The target was a Fido domain-containing protein from a Hadesarchaea archaeon, possibly a single domain of the full protein. Its binding site combined helical surface with neighboring loops, offering a 92-residue minibinder both hydrophobic side chains and exposed backbone.

Target sequence: MKSISDRLKVEEILNINQKLARHDVPYTGSEDYPVRREKVERLVKNVPAQSPISVAAYYLKNLTLLQPFPDANHRTGLIAARMYLERKGYRFDFTEDEAEQLRDQMLNLQFKLYGTYEELSEVVTTEPDNEIFRLCRDFIKKHAMRARPKTRPK

Starting binder sequence: MLEVLRRVLSSDFARSLSPEEKDAIRQYIAEAEAAGDDEGDEHEFIHFVVKKLGASEAFKLLKKLAAHLARSSDPAARRLARVIFGFLNQWA

Folding the sequences together gives this model.
């Protein structure tokens, strides 16, 4: 089915993050945090067979919570969701303040449910009724719209 | 690490902190001392701040605190700053 060809590939997600990561911001911690490519591979492999809005919420939730990158996991999740939605004929627009409010809500909810700011396991990320998934899906429903016909003919 | 936090509270930098932000730091120190933890833990401090203040206010405090501590000549202060920046970056 053509919907599978619209899903993001591992390299596309890595490229999104590479463009977003801030090389001039100090990384701090006891050890280097390498890009955990295997987390991205598993995420891509496990994309659910669901509506475009739900698949976009899967990217947003899992990239934020699995933390495969040392930097910009939330922003990578947002841009990955946008890239996928655009392939499905949607526009996904939000302000910087709206994105930060979502991040704060996701962290607060993660703390409420699991007591940690650190990365979560895959078991949590695959539950369709997870409160955090619904938070992401609601944000996408609010900010995603069917794209209008192209305004600039080529 | 607790001594770094005590110095933050007595420093000129503390003028940039709200009463709630200062209280969160004081309470972490008090709880670590009550538990017999002479040094504290950088990750436990971040957890405490997020839990006490919520994410929005925790990010505000931790951004200011990490920037201040990163300039310190004290290796323990710089270590705390590095752990805080790691958290901030991962959730960016």
């Amino acid at each position: 089915m053509k919907s599978i060809s619209d899903r993001l590939k591992v390299e596309e997600i890595l490229n999104i993050n590479q463009k977003l990561a801030r090389h001039d911001v100090p990384y701090t911690g006891s050890e280097d945090y390498p890009v955990r490519r295997e987390k991205v591979e598993r995420l891509v492999k496990n994309v659910p067979a669901q509506s475009p809005i739900s698949v976009a919420a899967y990217y947003l939730k899992n990239l934020t919570l699995l933390q495969p990158f040392p930097d910009a996991n939330h922003r990578t999740g947002l841009i990955a969701a946008r890239m996928y939605l655009e392939r499905k004929g949607y526009r996904f627009d939000f302000t910087e303040d709206e994105a930060e409010q979502l991040r704060d809500q996701m962290l607060n909810l993660q703390f409420k449910l699991y007591g940690t700011y650190e990365e979560l396991s895959e078991v949590v990320t695959t539950e369709p009724d997870n409160e955090i998934f619904r938070l992401c899906r609601d944000f996408i429903k609010k900010h995603a719209m069917r794209a209008r016909p192209k305004t600039r003919p080529k | 690490m607790l001594e770094v936090l005590r110095r933050v509270l007595s420093s000129d930098f503390a003028r940039s902190l709200s009463p709630e932000e200062k209280d969160a730091i004081r309470q972490y120190i008090a709880e670590a001392e009550a538990a017999g933890d002479d040094e504290g833990d950088e990750h436990e401090f971040i957890h405490f701040v997020v839990k006490k203040l919520g994410a929005s206010e925790a990010f505000k405090l931790l951004k200011k605190l990490a920037a201040h501590l990163a300039r310190s000549s004290d290796p323990a202060a710089r270590r705390l700053a590095r752990v805080i920046f790691g958290f901030l970056n991962q959730w960016a």

In the starting complex, binder helix 4 lay against target L107, F111, T116 and Y117, and helix 5 crossed target R103 to N108. Helix 6 ran past the target loop around T28 and placed W91 among target T64, L65, R103, M106 and L107. The binder's last residues hydrogen-bonded to the backbone of target A72 to R75. All structures and effects on binding described here came from computation, and none was measured.

## Design 1: helices 4, 5 and 6

H43Y/A55E/S56R/R82Q ranked far lower than the starting binder, which remained the working design. The complex could not be modelled reliably, so there were no new contacts to read. Originally, binder H43 hydrogen-bonded to target Y117, R82 lay against target T28, and A55 sat against target D104 and L107, with S56 just grazing D104. A glutamate at 55 may have been too large and too acidic for that spot, but it was not tested alone.

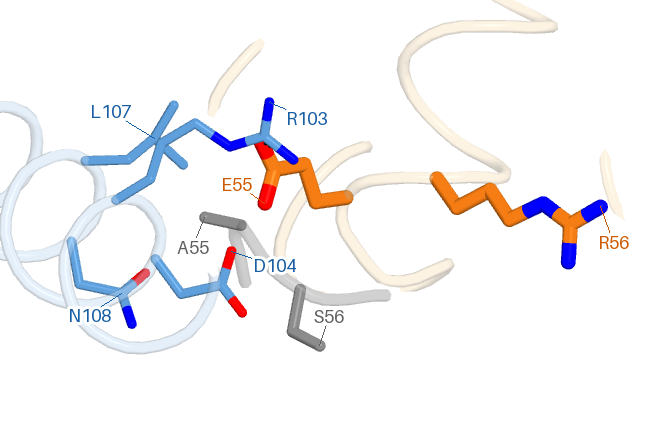
A55E and S56R near target R103, D104, L107 and N108, with old side chains in gray, new ones in orange and target residues in blue. In every panel, a dashed line is a polar contact in that particular model; a bond that most other predictions lack is treated as absent in the text.

## Design 2: positions 47 and 59

H47F/F59M was predicted to boost binding and became the working design. Binder H47 had touched target F111, T116 and Y117. Phenylalanine gave up the hydrogen bond to T116 but extended that contact to target Y114, G115 and L120, and binder E44 now reached Y117. M59 only brushed target R103, D104 and L107, where F59 had rested firmly. The likelier source of the gain was therefore the larger, nonpolar ring at 47, a good match for this aromatic-rich patch, though the two replacements were not separated.

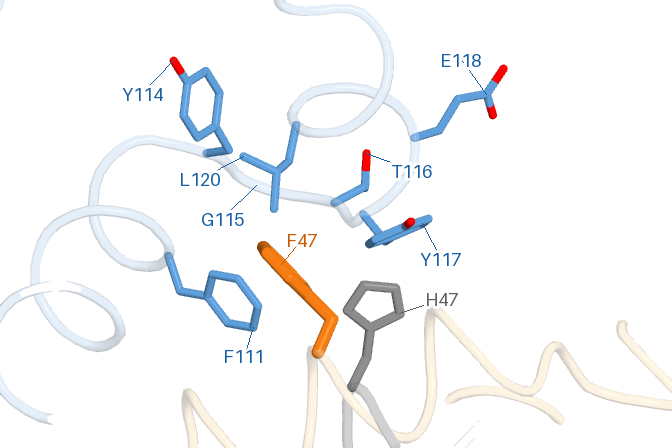
H47F with target F111, Y114 to E118 and L120.

## Design 3: positions 56 and 90

S56A/Q90R left predicted affinity essentially unchanged and was not kept. Either residue at binder position 56 only grazed target D104. R90 retained the glutamine's contacts with target Y33 and P70 and its backbone hydrogen bonds to target Q67 and N73, while adding side-chain packing and a hydrogen bond with Q67. Binder E44 lost its hold on target Y117 and E118, which may have offset that addition.

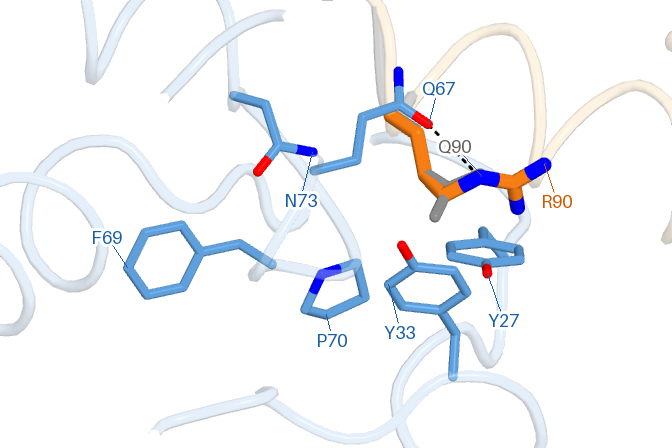
Q90R beside target Y33, Q67, P70 and N73.

## Design 4: mainly helix 4

With H43F/F47E/K51A/S56A, predicted affinity fell sharply. Binder E47 touched only target F111 and T116, and F43 made weaker contact with target Y117 than the histidine had. A51 lost the lysine's contact with target F111 and its hydrogen bond to the Y114 backbone, while position 56 stayed peripheral. Putting a carboxylate on a hydrophobic patch while shortening its neighbor probably loosened this whole face of helix 4.

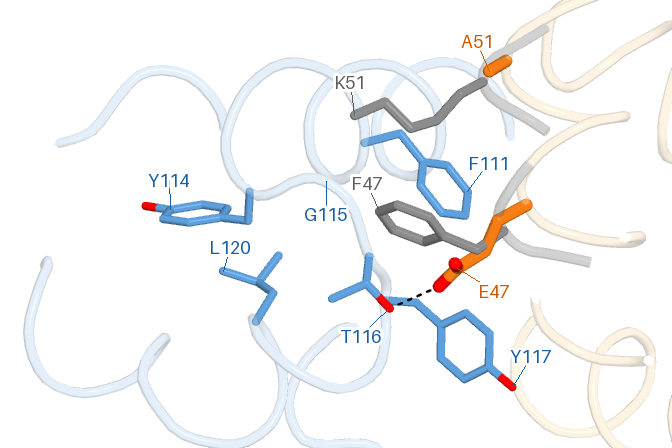
F47E and K51A facing target F111, Y114 to Y117 and L120.

## Design 5: position 47 and helices 5 and 6

F47M/S56E/G86Y/N89H was expected to reduce affinity greatly. Binder M47 reached target F111 and Y117 but left the rest of the phenylalanine's patch uncovered. H89 kept its contact with target D71 and its backbone bond to A72, yet lost the asparagine's hydrogen bond to target R22. Y86 gained contact with target Y33, and E56 brought an acid near target D104. The losses at 47 and 89 plausibly outweighed anything the tyrosine added.

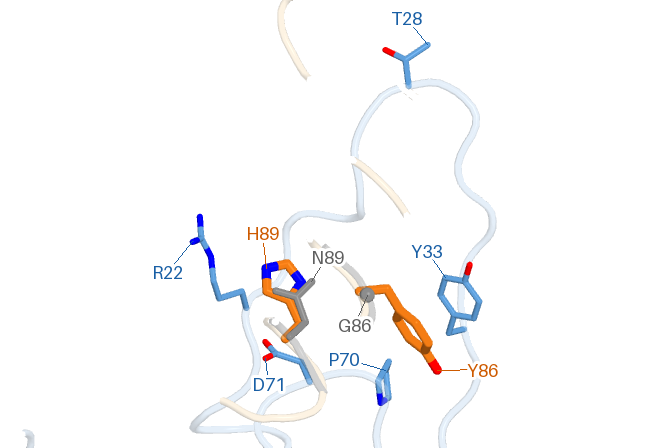
N89H and G86Y near target R22, T28, Y33, P70 and D71.

## Design 6: positions 48, 59, 69 and 90

F48Q/M59L/L69T/Q90R was expected to enhance affinity, and all four replacements were carried into the new working design. Binder F48 had made no lasting target contact, whereas Q48 hydrogen-bonded to the backbone of target G115. L59 settled against target R103 and L107, which methionine had only skimmed. R90 again added contacts with target Q67, and position 69 stayed off the interface. Because Q90R had brought no net gain in design 3, Q48 and L59 were the more plausible contributors, although neither was isolated.

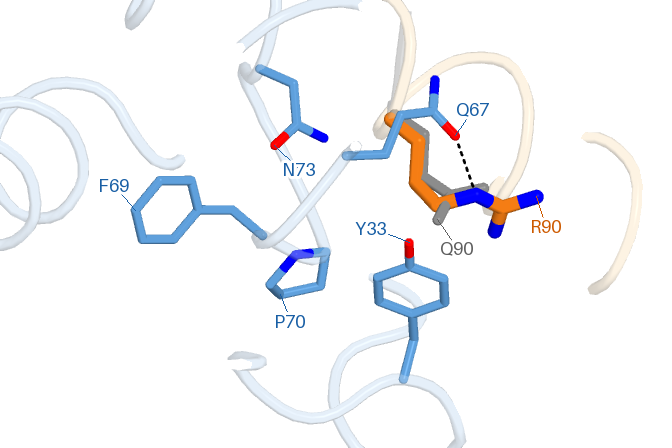
Q90R with target Y33, Q67, F69, P70 and N73.

## Design 7: positions 55 and 90

Predicted affinity dropped steeply with A55M/R90F, and no dependable binding arrangement emerged. Binder A55 had fitted against target D104 and L107, where methionine may have lacked room. Phenylalanine at 90 could not supply the arginine's side-chain hydrogen bond to target Q67. Either replacement, or both, could have been responsible.

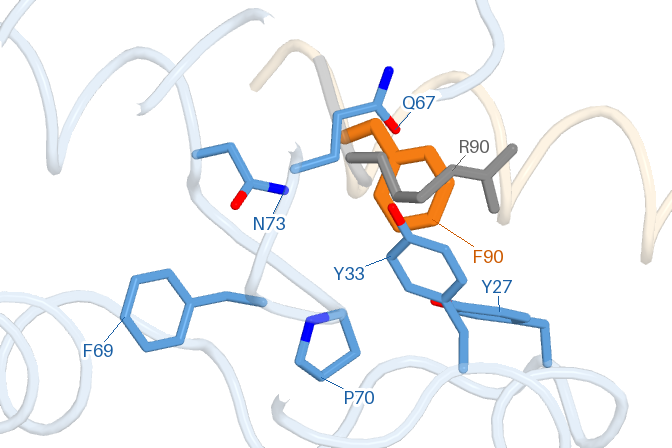
R90F near target Y33, Q67, P70 and N73.

## Design 8: helices 3, 4 and 5

E31S/F47M/L59R/K63H ranked lower than the working design. Binder M47 again covered only target F111 and Y117, and binder E44 and Q48 lost their hydrogen bonds to the target's G115 to Y117 loop. R59 gave up the leucine's contact with target L107 and placed a positive charge close to target R103, where repulsion was likely. Binder positions 31 and 63 made no steady target contact before or after.

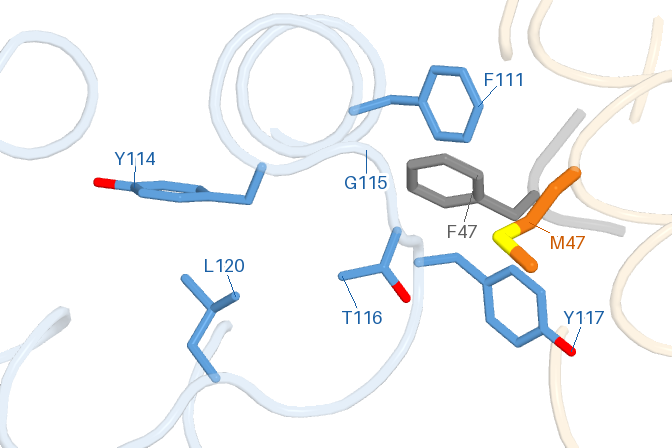
F47M against target F111, Y114 to Y117 and L120.

## Design 9: positions 27 and 56

Q27D/S56A made no appreciable difference to predicted binding, and the working design stayed as it was. Binder position 27 lay away from the interface, and alanine at 56 grazed target D104 just as serine had. The serine hydroxyl apparently contributed little.

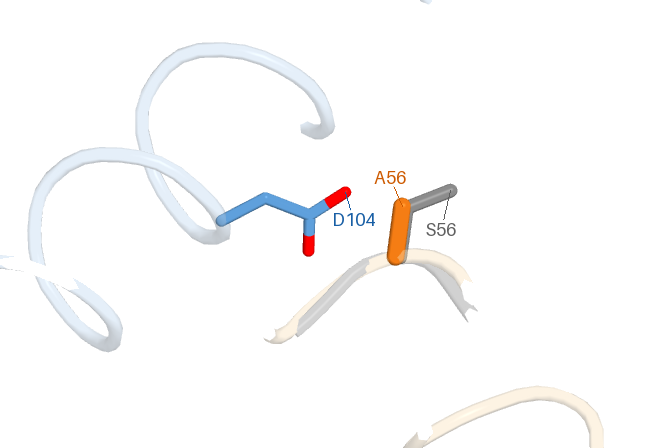
S56A beside target D104.

## Design 10: positions 48 and 91

Q48N/W91I was predicted to diminish binding. Binder W91 had filled a pocket formed by target T64, L65, Q67, R103, M106 and L107, but isoleucine reached only R103 and L107. N48, one methylene shorter than glutamine, no longer bonded to the target G115 backbone. Both replacements preserved the general chemistry, which suggested that size and reach mattered at one or both positions.

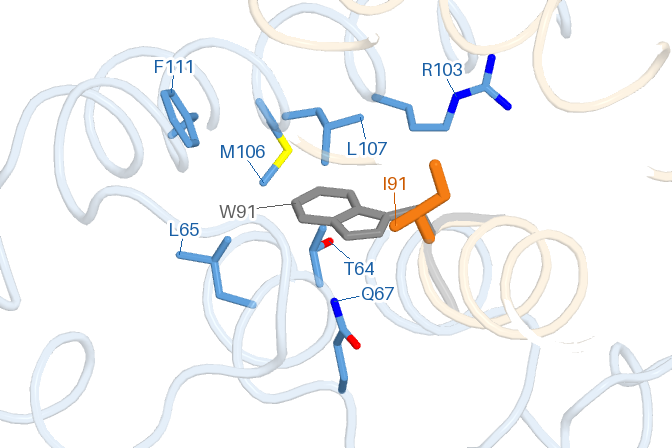
W91I among target T64, L65, Q67, R103, M106, L107 and F111.

## Design 11: helices 4 and 6

F47Y/K51E/F85V/R90N brought a large fall in predicted affinity. Binder Y47 held only target F111, which the phenylalanine had also touched, and T116. E51 lost the lysine's hydrogen bonds to the backbone of target F111 and Y114, as expected when a carboxylate replaces a donor. V85 no longer reached target Y27. N90 still hydrogen-bonded to target Q67 but lost P70. With losses on both helices, no single replacement could be blamed.

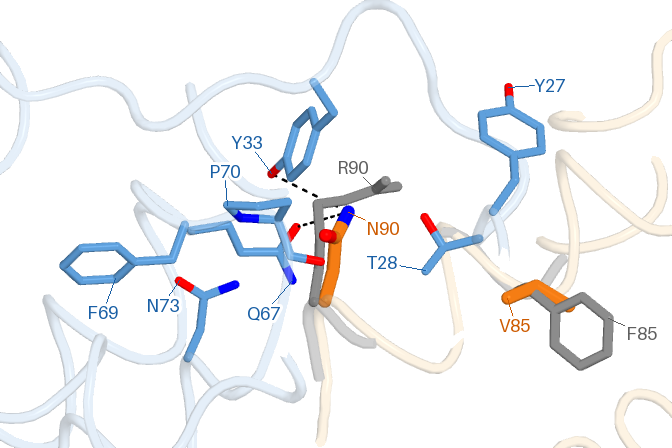
R90N and F85V near target Y27, T28, Y33, Q67, P70 and N73.

## Design 12: the C-terminus

W91D/A92W ranked much lower. Binder D91 formed a salt bridge with target R103 but vacated the rest of the tryptophan's pocket. A92 had made backbone-to-backbone hydrogen bonds with target N73, H74 and R75, and all of these vanished with W92, which only brushed the nearby surface. The bulky ring probably kept the terminus from seating, and the new charge pair did not make up for the combined losses.

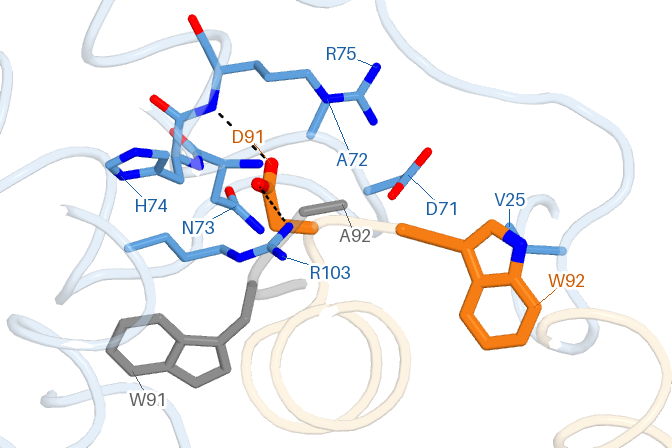
W91D and A92W with target D71 to R75 and R103.

## Design 13: positions 44, 50, 51 and 85

Predicted affinity fell with E44D/V50N/K51M/F85Y. The shorter binder D44 no longer reached target T116 or Y117, and polar N50 kept target F111 but lost L107. M51 touched F111 but could not donate the lysine's hydrogen bonds. Y85 moved from target Y27 to P26. Binder F47, though unchanged, also lost target Y114, Y117 and L120, suggesting that its fit depended on its neighbors.

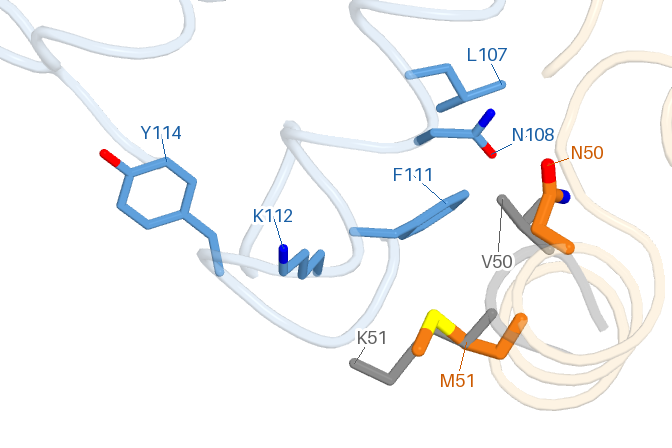
V50N and K51M beside target L107, N108, F111, K112 and Y114.

## Design 14: positions 47 and 55

F47Y/A55V was expected to reduce affinity. Binder Y47 contacted target F111, G115 and T116 but lost Y114, Y117 and L120, so the added hydroxyl seemed poorly accommodated. V55 touched target D104, L107 and N108 without the alanine's backbone hydrogen bond to N108. Binder V50 and L59 also lost contacts, as though the larger valine had nudged the helices away.

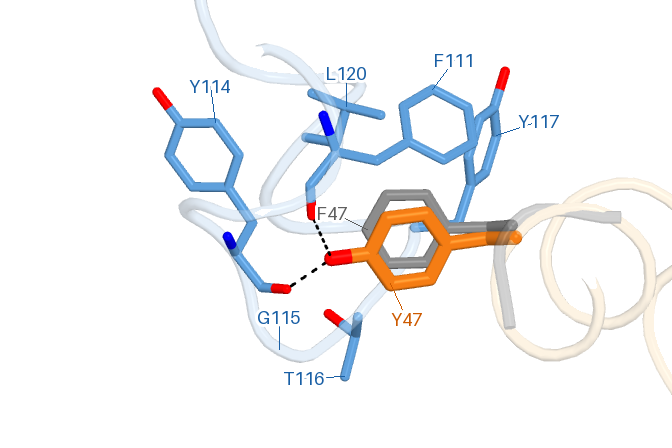
F47Y with target F111, Y114 to Y117 and L120.

## Design 15: positions 47 and 56

The F47S/S56Y pair ranked lower. Binder S47 retained only target Y117, and the hydrogen bonds from binder E44 and Q48 to that loop disappeared. Binder I46 and F87 picked up contact with Y117, without restoring the ranking. Even tyrosine at 56 merely grazed target D104, so the missing ring at 47 was the likelier cause.

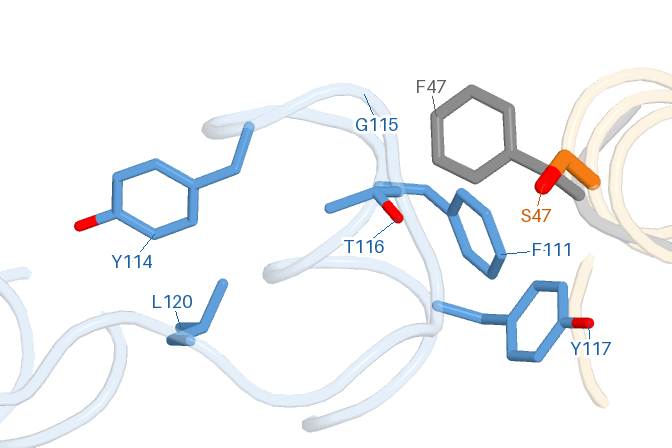
F47S facing target F111, Y114 to Y117 and L120.

## Design 16: positions 44, 55, 85 and 90

E44Q/A55K/F85Y/R90S was predicted to diminish binding severely, and the binder shifted on the target. Binder K55 and Y85 had no lasting contacts, and Q44 touched target Y117 without the glutamate's hydrogen bond. S90 left the target's Y33, Q67 and P70 cluster and made a backbone bond to target R103 instead. A long side chain at 55 and a short one at 90 may both have unsettled the original placement.

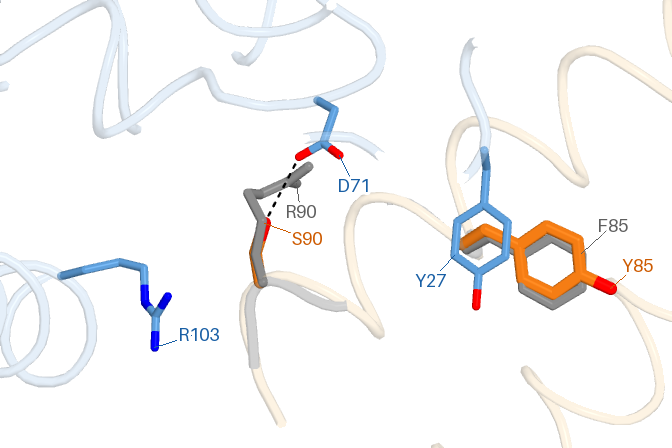
R90S and F85Y near target Y27, D71 and R103, with the old binder laid onto the new pose.

## Design 17: positions 47 and 90

With F47M/R90I, predicted affinity fell a long way. Binder M47 once more covered just target F111 and Y117, and binder E44 lost its grip on the loop. I90 still lay against target Y33, Q67 and P70 but made no hydrogen bonds to Q67. This suggested that nonpolar contact alone was insufficient at 90, although F47M could have accounted for much of the drop.

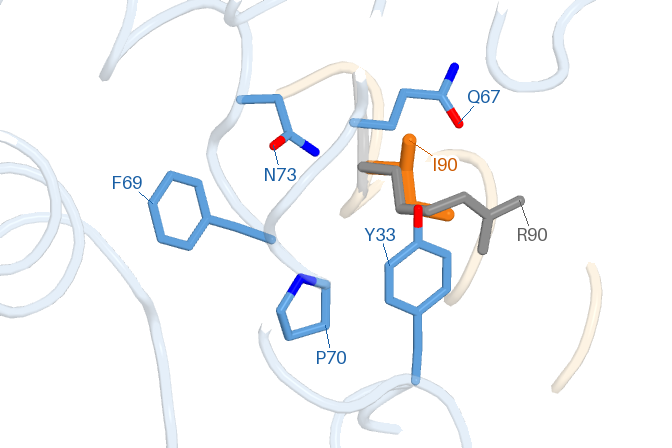
R90I beside target Y33, Q67, F69, P70 and N73.

## What the predictions favor

Design 6 was the best overall. It differed from the start by H47F/F48Q/F59L/L69T/Q90R, ranked far higher, and had a confidently predicted interface.

Final binder sequence: MLEVLRRVLSSDFARSLSPEEKDAIRQYIAEAEAAGDDEGDEHEFIFQVVKKLGASEALKLLKKLAAHTARSSDPAARRLARVIFGFLNRWA

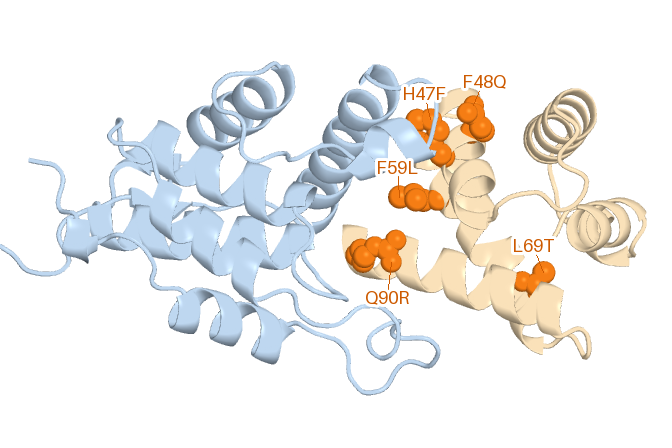
The final complex, with the target in pale blue, the binder in pale orange and side chains that differ from the start as orange spheres.

Since replacements always came in groups, these preferences are inferences. The predictions favored two hydrophobic anchors on the binder: phenylalanine at 47, spanning target F111 to L120, and tryptophan at 91, in the pocket between target L65 and M106. Around F47, they favored the long polar side chains E44, Q48 and K51, which reached the target backbone. Nonpolar V50 and L59 suited target L107, and F85 suited target Y27. Alanine was preferred in the close quarters at 55 and 92. N89 supplied a hydrogen bond to target R22, and position 90 did best with a long polar residue, arginine or glutamine, bonding to target Q67. Binder positions 27 and 56 appeared tolerant, at least of the replacements in design 9.

The predictions argued against smaller or more polar residues at either anchor, even tyrosine at 47, and against bulk at 55 or 92. They also disfavored a positive charge at 59 beside target R103, nonpolar or short residues at 90, and shortening or removing the side chains that hydrogen-bonded to the target backbone.